The starting design is a 120-residue nanobody that sits mainly against loops and strands of its target, the pectin degradation protein KdgF from Armatimonadota.

Target sequence: MDATLFRWNEVAEDNPIPLLTRRTVKGERMMAARVRLEPGCVVAEHRHESEQIAVVLSGHVRWGLGEKGTPGFRYQEMRGGEVMVLPSNFPHSLEVYEAAEIIDFLTPIGPMGVDSQKS

Starting nanobody: QVQLQESGGGLVQAGGSLRLSCAASGRTFYISLMAWFRQTPGKEREFVAAIFLSDGRTLYADSVKGRLTISRGNAKNTVSLQMNVLKPDDTAVYYCAALVKDDDDAKYYWGQGTQVTVSS

Residues are numbered sequentially along each chain, not by an antibody scheme. The target's loop from N15 to L19 lies against the binder's L33 and A35 (CDR1), F52 and L59 (CDR2), Y108 (CDR3), and F37 and F47 (framework). CDR3 also reaches the target's V42, K68 and E95, while the binder's framework W110 meets target Q117 and K118.

All structures and outcomes here are computed predictions, untested by experiment. Each mutant is made from, and compared with, the best binder so far, called the incumbent.

Q: The binder's K101, in CDR3, forms a salt bridge with target E95. Does K101→N hurt or help predicted binding?

A: It hurts, and the starting design remains the incumbent. The mutant cannot be placed reliably on the target. Asparagine is short and neutral, so loss of the charge pair is the likely cause.

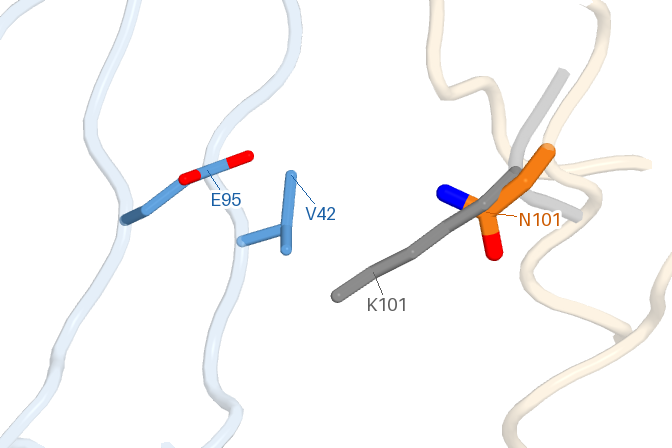
K101→N, with the old side chain in gray, the new one in orange and the target's V42 and E95 in blue. Each close-up shows one of several predicted models, with close polar atoms joined by dashes; some don't hold up in repeat predictions, and the text doesn't count them.

Q: In CDR2, R57 grazes target P39. In CDR3, Y108 rests against target I17, P18, V42 and Q117 and hydrogen-bonds to the V42 backbone. Do R57→L and Y108→I together bring a predicted gain in affinity?

A: No, predicted affinity falls sharply, and both edits are dropped. No dependable pose emerges. Isoleucine lacks tyrosine's broad ring and hydroxyl, which may explain the loss, but the two edits cannot be judged separately.

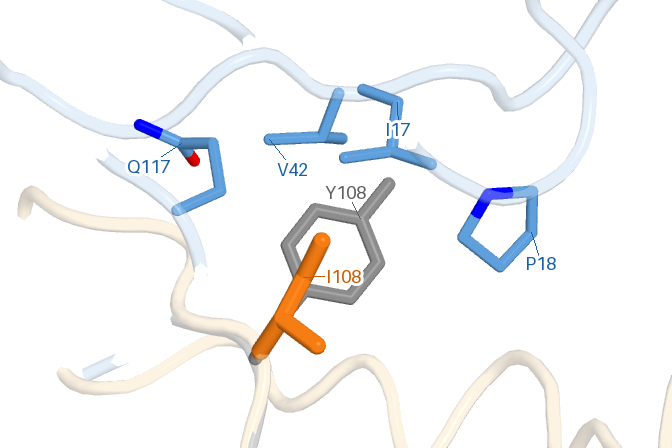
Y108→I, overlaid on the incumbent's pose, with target I17, P18, V42 and Q117.

Q: F52, in CDR2, lies against target L19. If F52→L were adopted, would it be worth keeping?

A: Yes, predicted binding improves, and this mutant becomes the incumbent. L52 still meets target L19, although the binder's Y108 stops packing against target V42. A smaller aliphatic side chain may fit beside the target leucine more easily than a rigid ring.

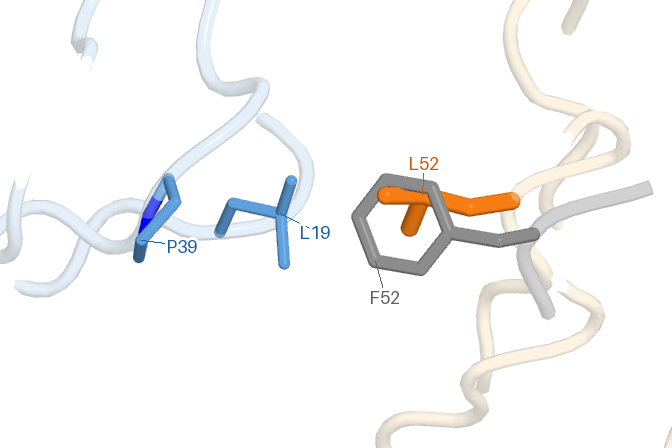
F52→L with target L19 and P39.

Q: S32, in CDR1, has no lasting contact with the target, while the binder's K101 pairs with target E95. Are S32→D and K101→R together likely to harm binding?

A: No, they are predicted to be beneficial, and both pass into the new incumbent. R101 keeps the salt bridge, and D32 finds no steady partner. Arginine's guanidinium group may engage the carboxylate better, but neither edit can be credited alone.

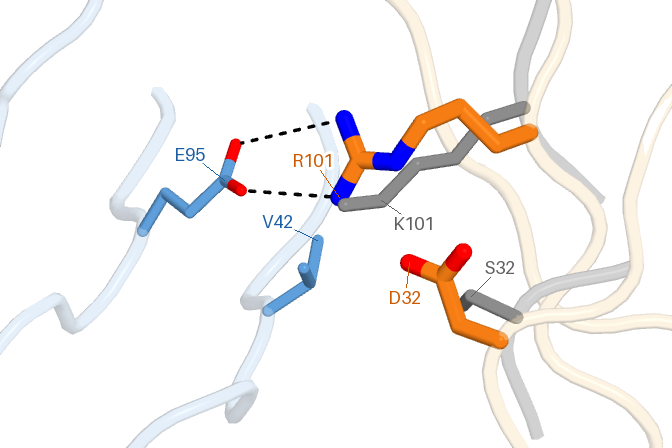
K101→R and S32→D with target V42 and E95.

Q: K107, in CDR3, only brushes target A44. Does K107→E hurt or help predicted binding?

A: It hurts, so K107 stays. E107 brushes the same alanine, and the contacts do not explain the decline. One possibility is that another acid is unwelcome in a CDR3 already rich in aspartate.

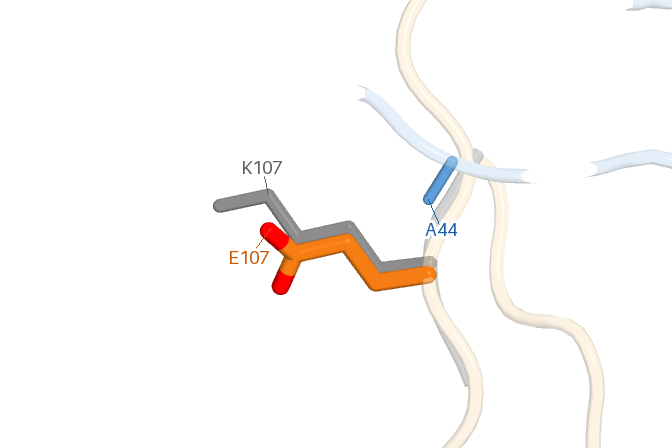
K107→E beside target A44.

Q: S54, in CDR2, makes no steady contact with the target. Is S54→D expected to be a gain-of-affinity substitution?

A: No, it greatly reduces predicted affinity and is discarded. The mutant has no trustworthy pose. No contact of the serine accounts for this, though the added charge might disturb the loop.

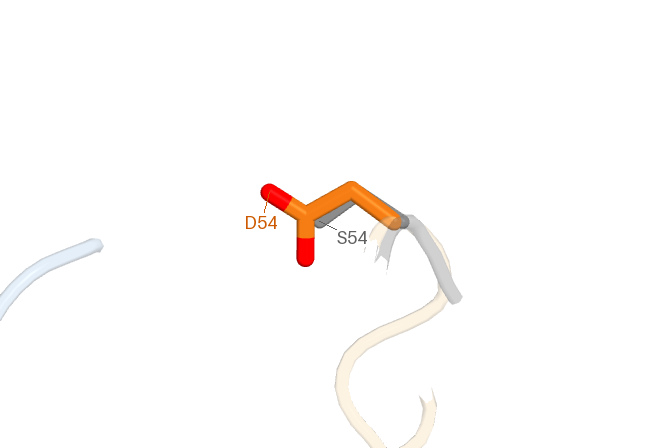
S54→D, overlaid on the incumbent's pose, with no target residue near enough to draw.

Q: The incumbent's R101 makes the salt bridge to target E95. Would R101→N be worth keeping?

A: No, predicted binding declines steeply, and the binder's placement becomes uncertain. Asparagine has now fared worse than both lysine and arginine, which suggests that this position needs a long, positively charged side chain.

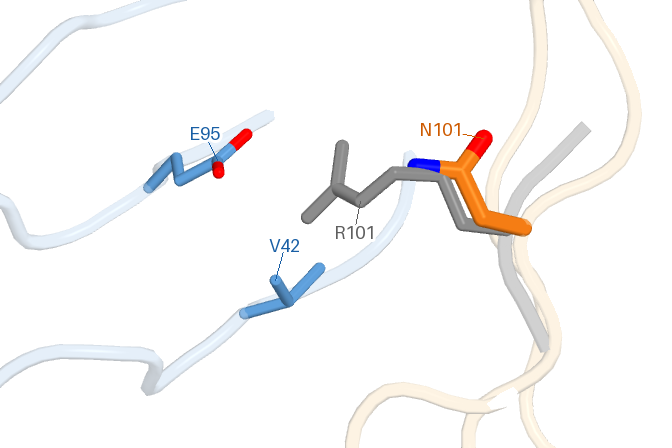
R101→N, overlaid on the incumbent's pose, with target V42 and E95.

Q: R101→I replaces the same CDR3 partner of target E95 with a branched hydrophobic residue. Is it likely to harm binding?

A: Yes, it is predicted to be very harmful, and R101 stays. I101 holds no steady target contact, although the binder's A35 gains packing against target P18. Hydrophobic bulk is apparently no substitute for the charge pair.

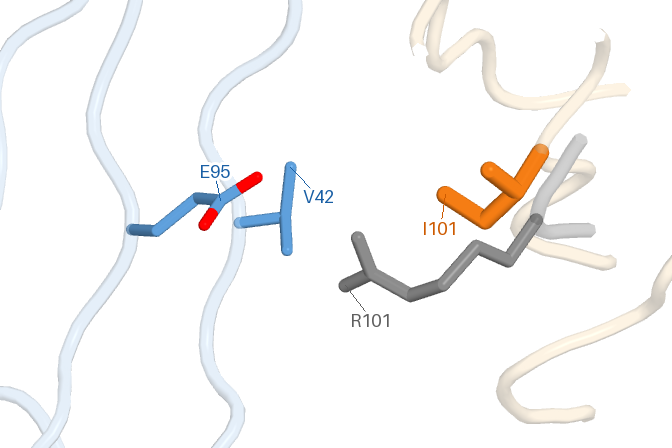
R101→I with target V42 and E95.

Q: L99, in CDR3, sits against target V42. Does L99→Y hurt or help predicted binding?

A: It hurts badly, so L99 stays. Y99 meets target P18 and L19 and hydrogen-bonds to the L19 backbone, but the pose shifts. The binder's F37 loses target P16 and I17, and its R57 loses a hydrogen bond to the target's P39 backbone. The larger ring seems to win its contacts at the expense of others.

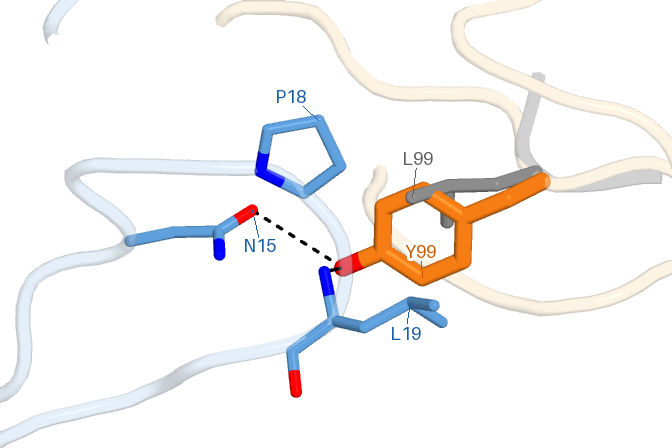
L99→Y with target N15, P18 and L19, the old binder overlaid on the new pose.

Q: L33, in CDR1, touches target P18 and L19, and D105, in CDR3, leans on target K68. Do L33→S and D105→H together bring a predicted gain in affinity?

A: No, predicted affinity drops a long way, and neither is kept. Neither new residue holds a steady contact, the binder shifts, and its F47 loses target P18. Small, polar serine probably leaves the hydrophobic loop poorly covered, though the histidine may share the blame.

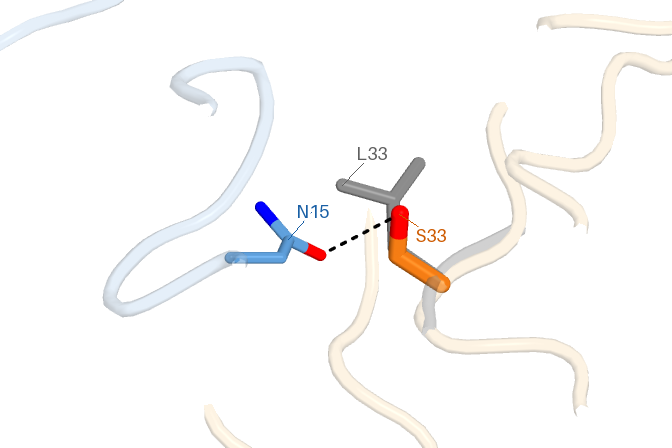
L33→S with target N15, the old binder overlaid on the new pose.

Q: L33→V puts a shorter hydrophobic residue at that same CDR1 contact with target P18 and L19. Would it be worth keeping?

A: No, modelled binding is far weaker. V33 still reaches target P18 but not L19. Hydrophobic character alone seems insufficient here, and leucine's length or shape probably matters too.

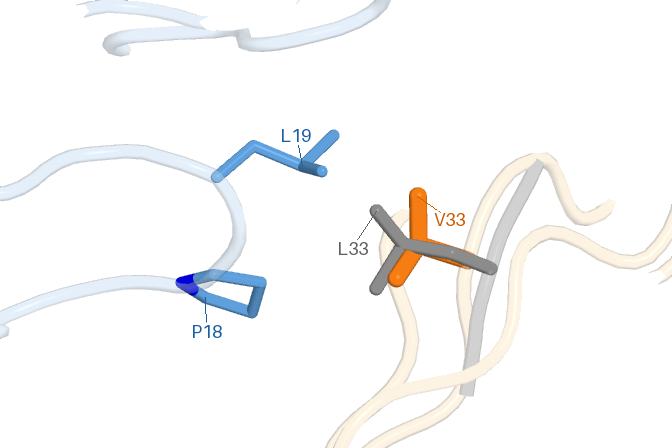
L33→V with target P18 and L19.

Q: In the incumbent's CDR3, D104 forms a salt bridge with target R62 and a backbone hydrogen bond to target K68. Is D104→P likely to harm binding?

A: Yes, the predicted harm is large, and D104 stays. No reliable pose is found. Proline removes the charge and the backbone NH and restricts the loop's shape, any of which could be responsible.

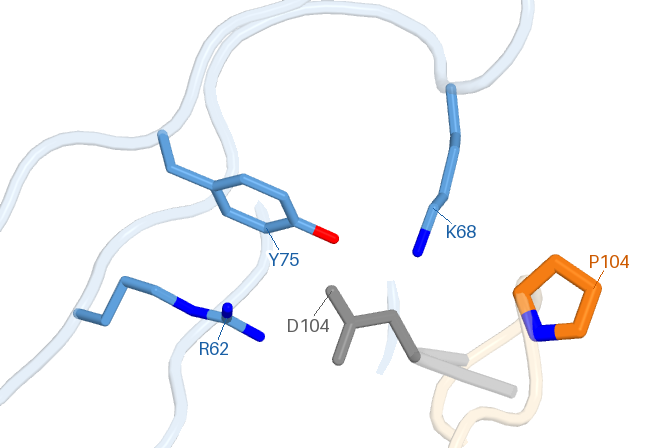
D104→P, overlaid on the incumbent's pose, with target R62, K68 and Y75.

Q: D32, in CDR1, has no steady target partner, and K107, in CDR3, skims target A44. Do D32→S and K107→F together hurt or help predicted binding?

A: They hurt greatly, and the incumbent stands. S32 has no steady partner either, F107 still skims the alanine, and the binder's R101 and Y108 gain packing against target V42. These contacts do not explain the loss, which could come from either edit or both.

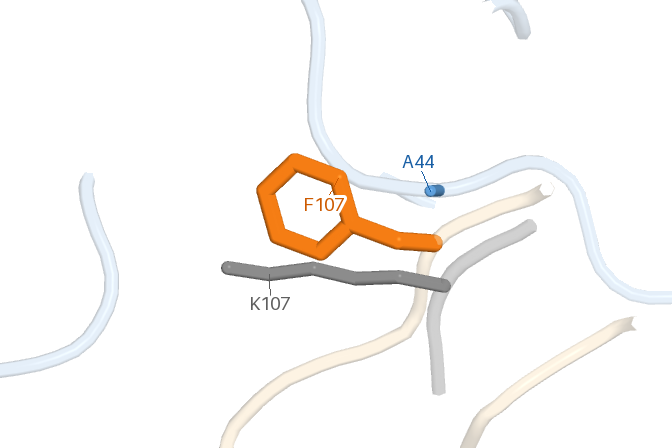
K107→F beside target A44.

Q: In the incumbent's CDR2, R57 hydrogen-bonds to the backbone of target P39. Is R57→Y expected to be a gain-of-affinity substitution?

A: No, computed affinity is much lower, and R57 stays. The mutant settles into no convincing pose. Arginine's long, flexible side chain may reach the backbone carbonyl in a way that tyrosine cannot, which would also fit the earlier mutant carrying leucine here.

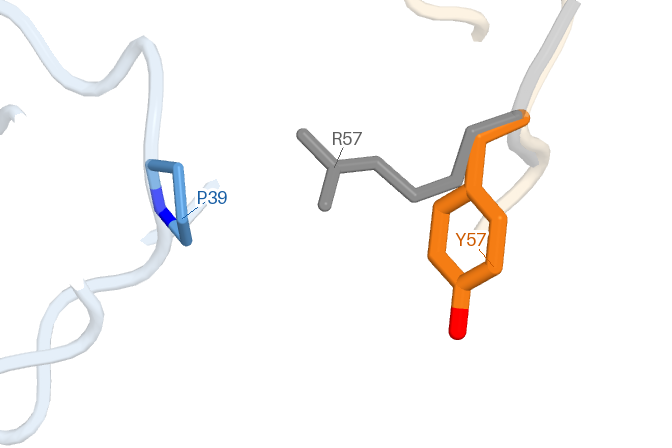
R57→Y, overlaid on the incumbent's pose, with target P39.

Q: L59, in CDR2, rests against target L19. If L59→V were adopted, would it be worth keeping?

A: Yes, predicted binding improves, making this mutant the incumbent. V59 keeps the contact with target L19. As at binder position 52, a smaller hydrophobic side chain may let the target leucine settle in with less crowding.

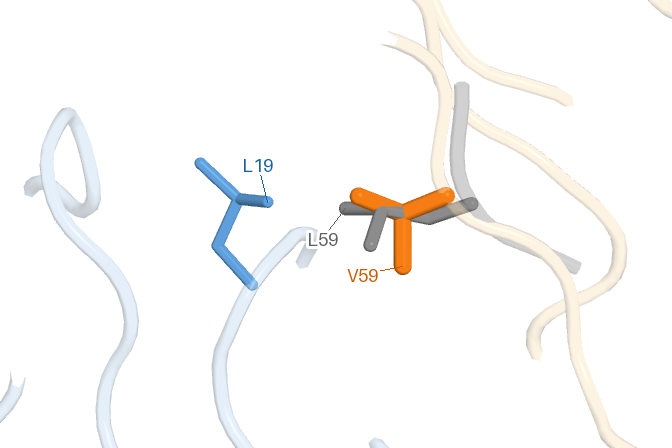
L59→V beside target L19.

Q: D105, in CDR3, lies against target K68. Is D105→Q likely to harm binding?

A: No, it is predicted to be about neutral, and the incumbent keeps D105. Q105 lies against the same lysine, which suggests that this contact does not depend on a negative charge.

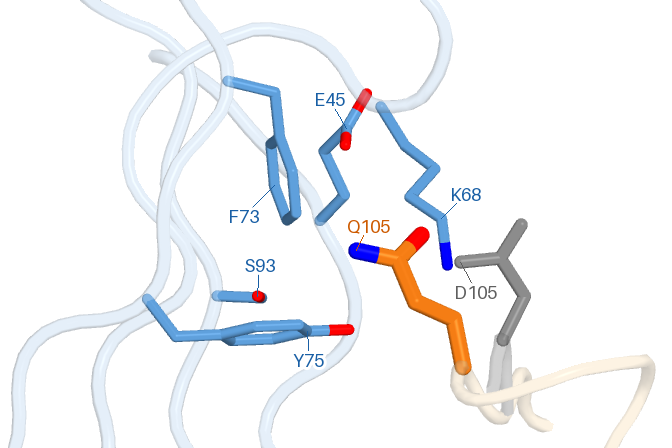
D105→Q with target E45, K68, F73, Y75 and S93.

Q: A35, in CDR1, packs against target P18, while A106, in CDR3, has only glancing contact with target V42 and A44. Do A35→M and A106→Y together hurt or help predicted binding?

A: They hurt severely, and both alanines stay. The mutant's position on the target is unresolved. Either larger side chain could crowd the interface, but their effects cannot be separated.

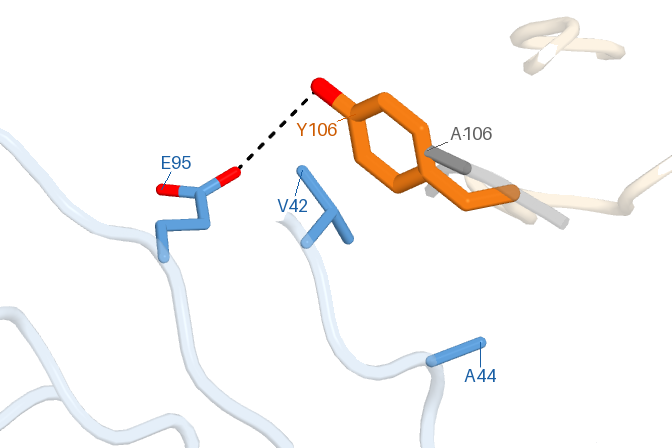
A106→Y with target V42, A44 and E95.

The best design overall carries S32→D, F52→L, L59→V and K101→R. Its predicted binding is far better than that of the starting design, and its interface is modelled with confidence.

Final nanobody: QVQLQESGGGLVQAGGSLRLSCAASGRTFYIDLMAWFRQTPGKEREFVAAILLSDGRTVYADSVKGRLTISRGNAKNTVSLQMNVLKPDDTAVYYCAALVRDDDDAKYYWGQGTQVTVSS

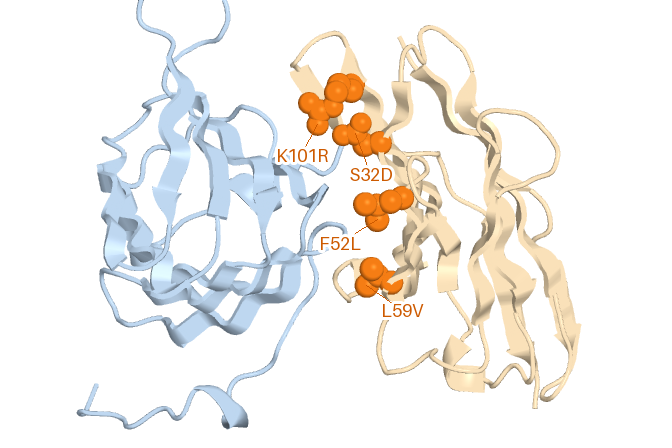
The whole final complex, with the target in pale blue, the binder in pale orange and the side chains that differ from the start as orange spheres.

Against this target, the predictions favor a closely fitted hydrophobic surface around the target's N15 to L19 loop. The binder's L33, A35, F37, F47 and Y108 gather around target P18, while its L52 and V59 meet target L19. The best size depends on the position: leucine does better than phenylalanine at 52 and valine better than leucine at 59, yet leucine beats valine at 33. Against target V42, binder position 99 prefers leucine to tyrosine.

Around that core, the predictions favor specific polar partners. Binder position 101 wants a long, positive side chain for target E95, with arginine, introduced alongside D32, in the best design. Position 57 wants arginine for the target's P39 backbone, and position 104 suits aspartate, which hydrogen-bonds to target Y75 in the final complex. The binder's Y108 and W110 combine aromatic packing with hydrogen bonds to the target backbone at V42 and Q117, respectively. Binder position 105 accepts either aspartate or glutamine against target K68.

The predictions argue against removing the binder's charge at 101, placing proline at 104 or tyrosine at 57 or 99, and enlarging 35 and 106 together. They also disfavor acids at binder positions 54 and 107, even though those positions have little or no contact with the target.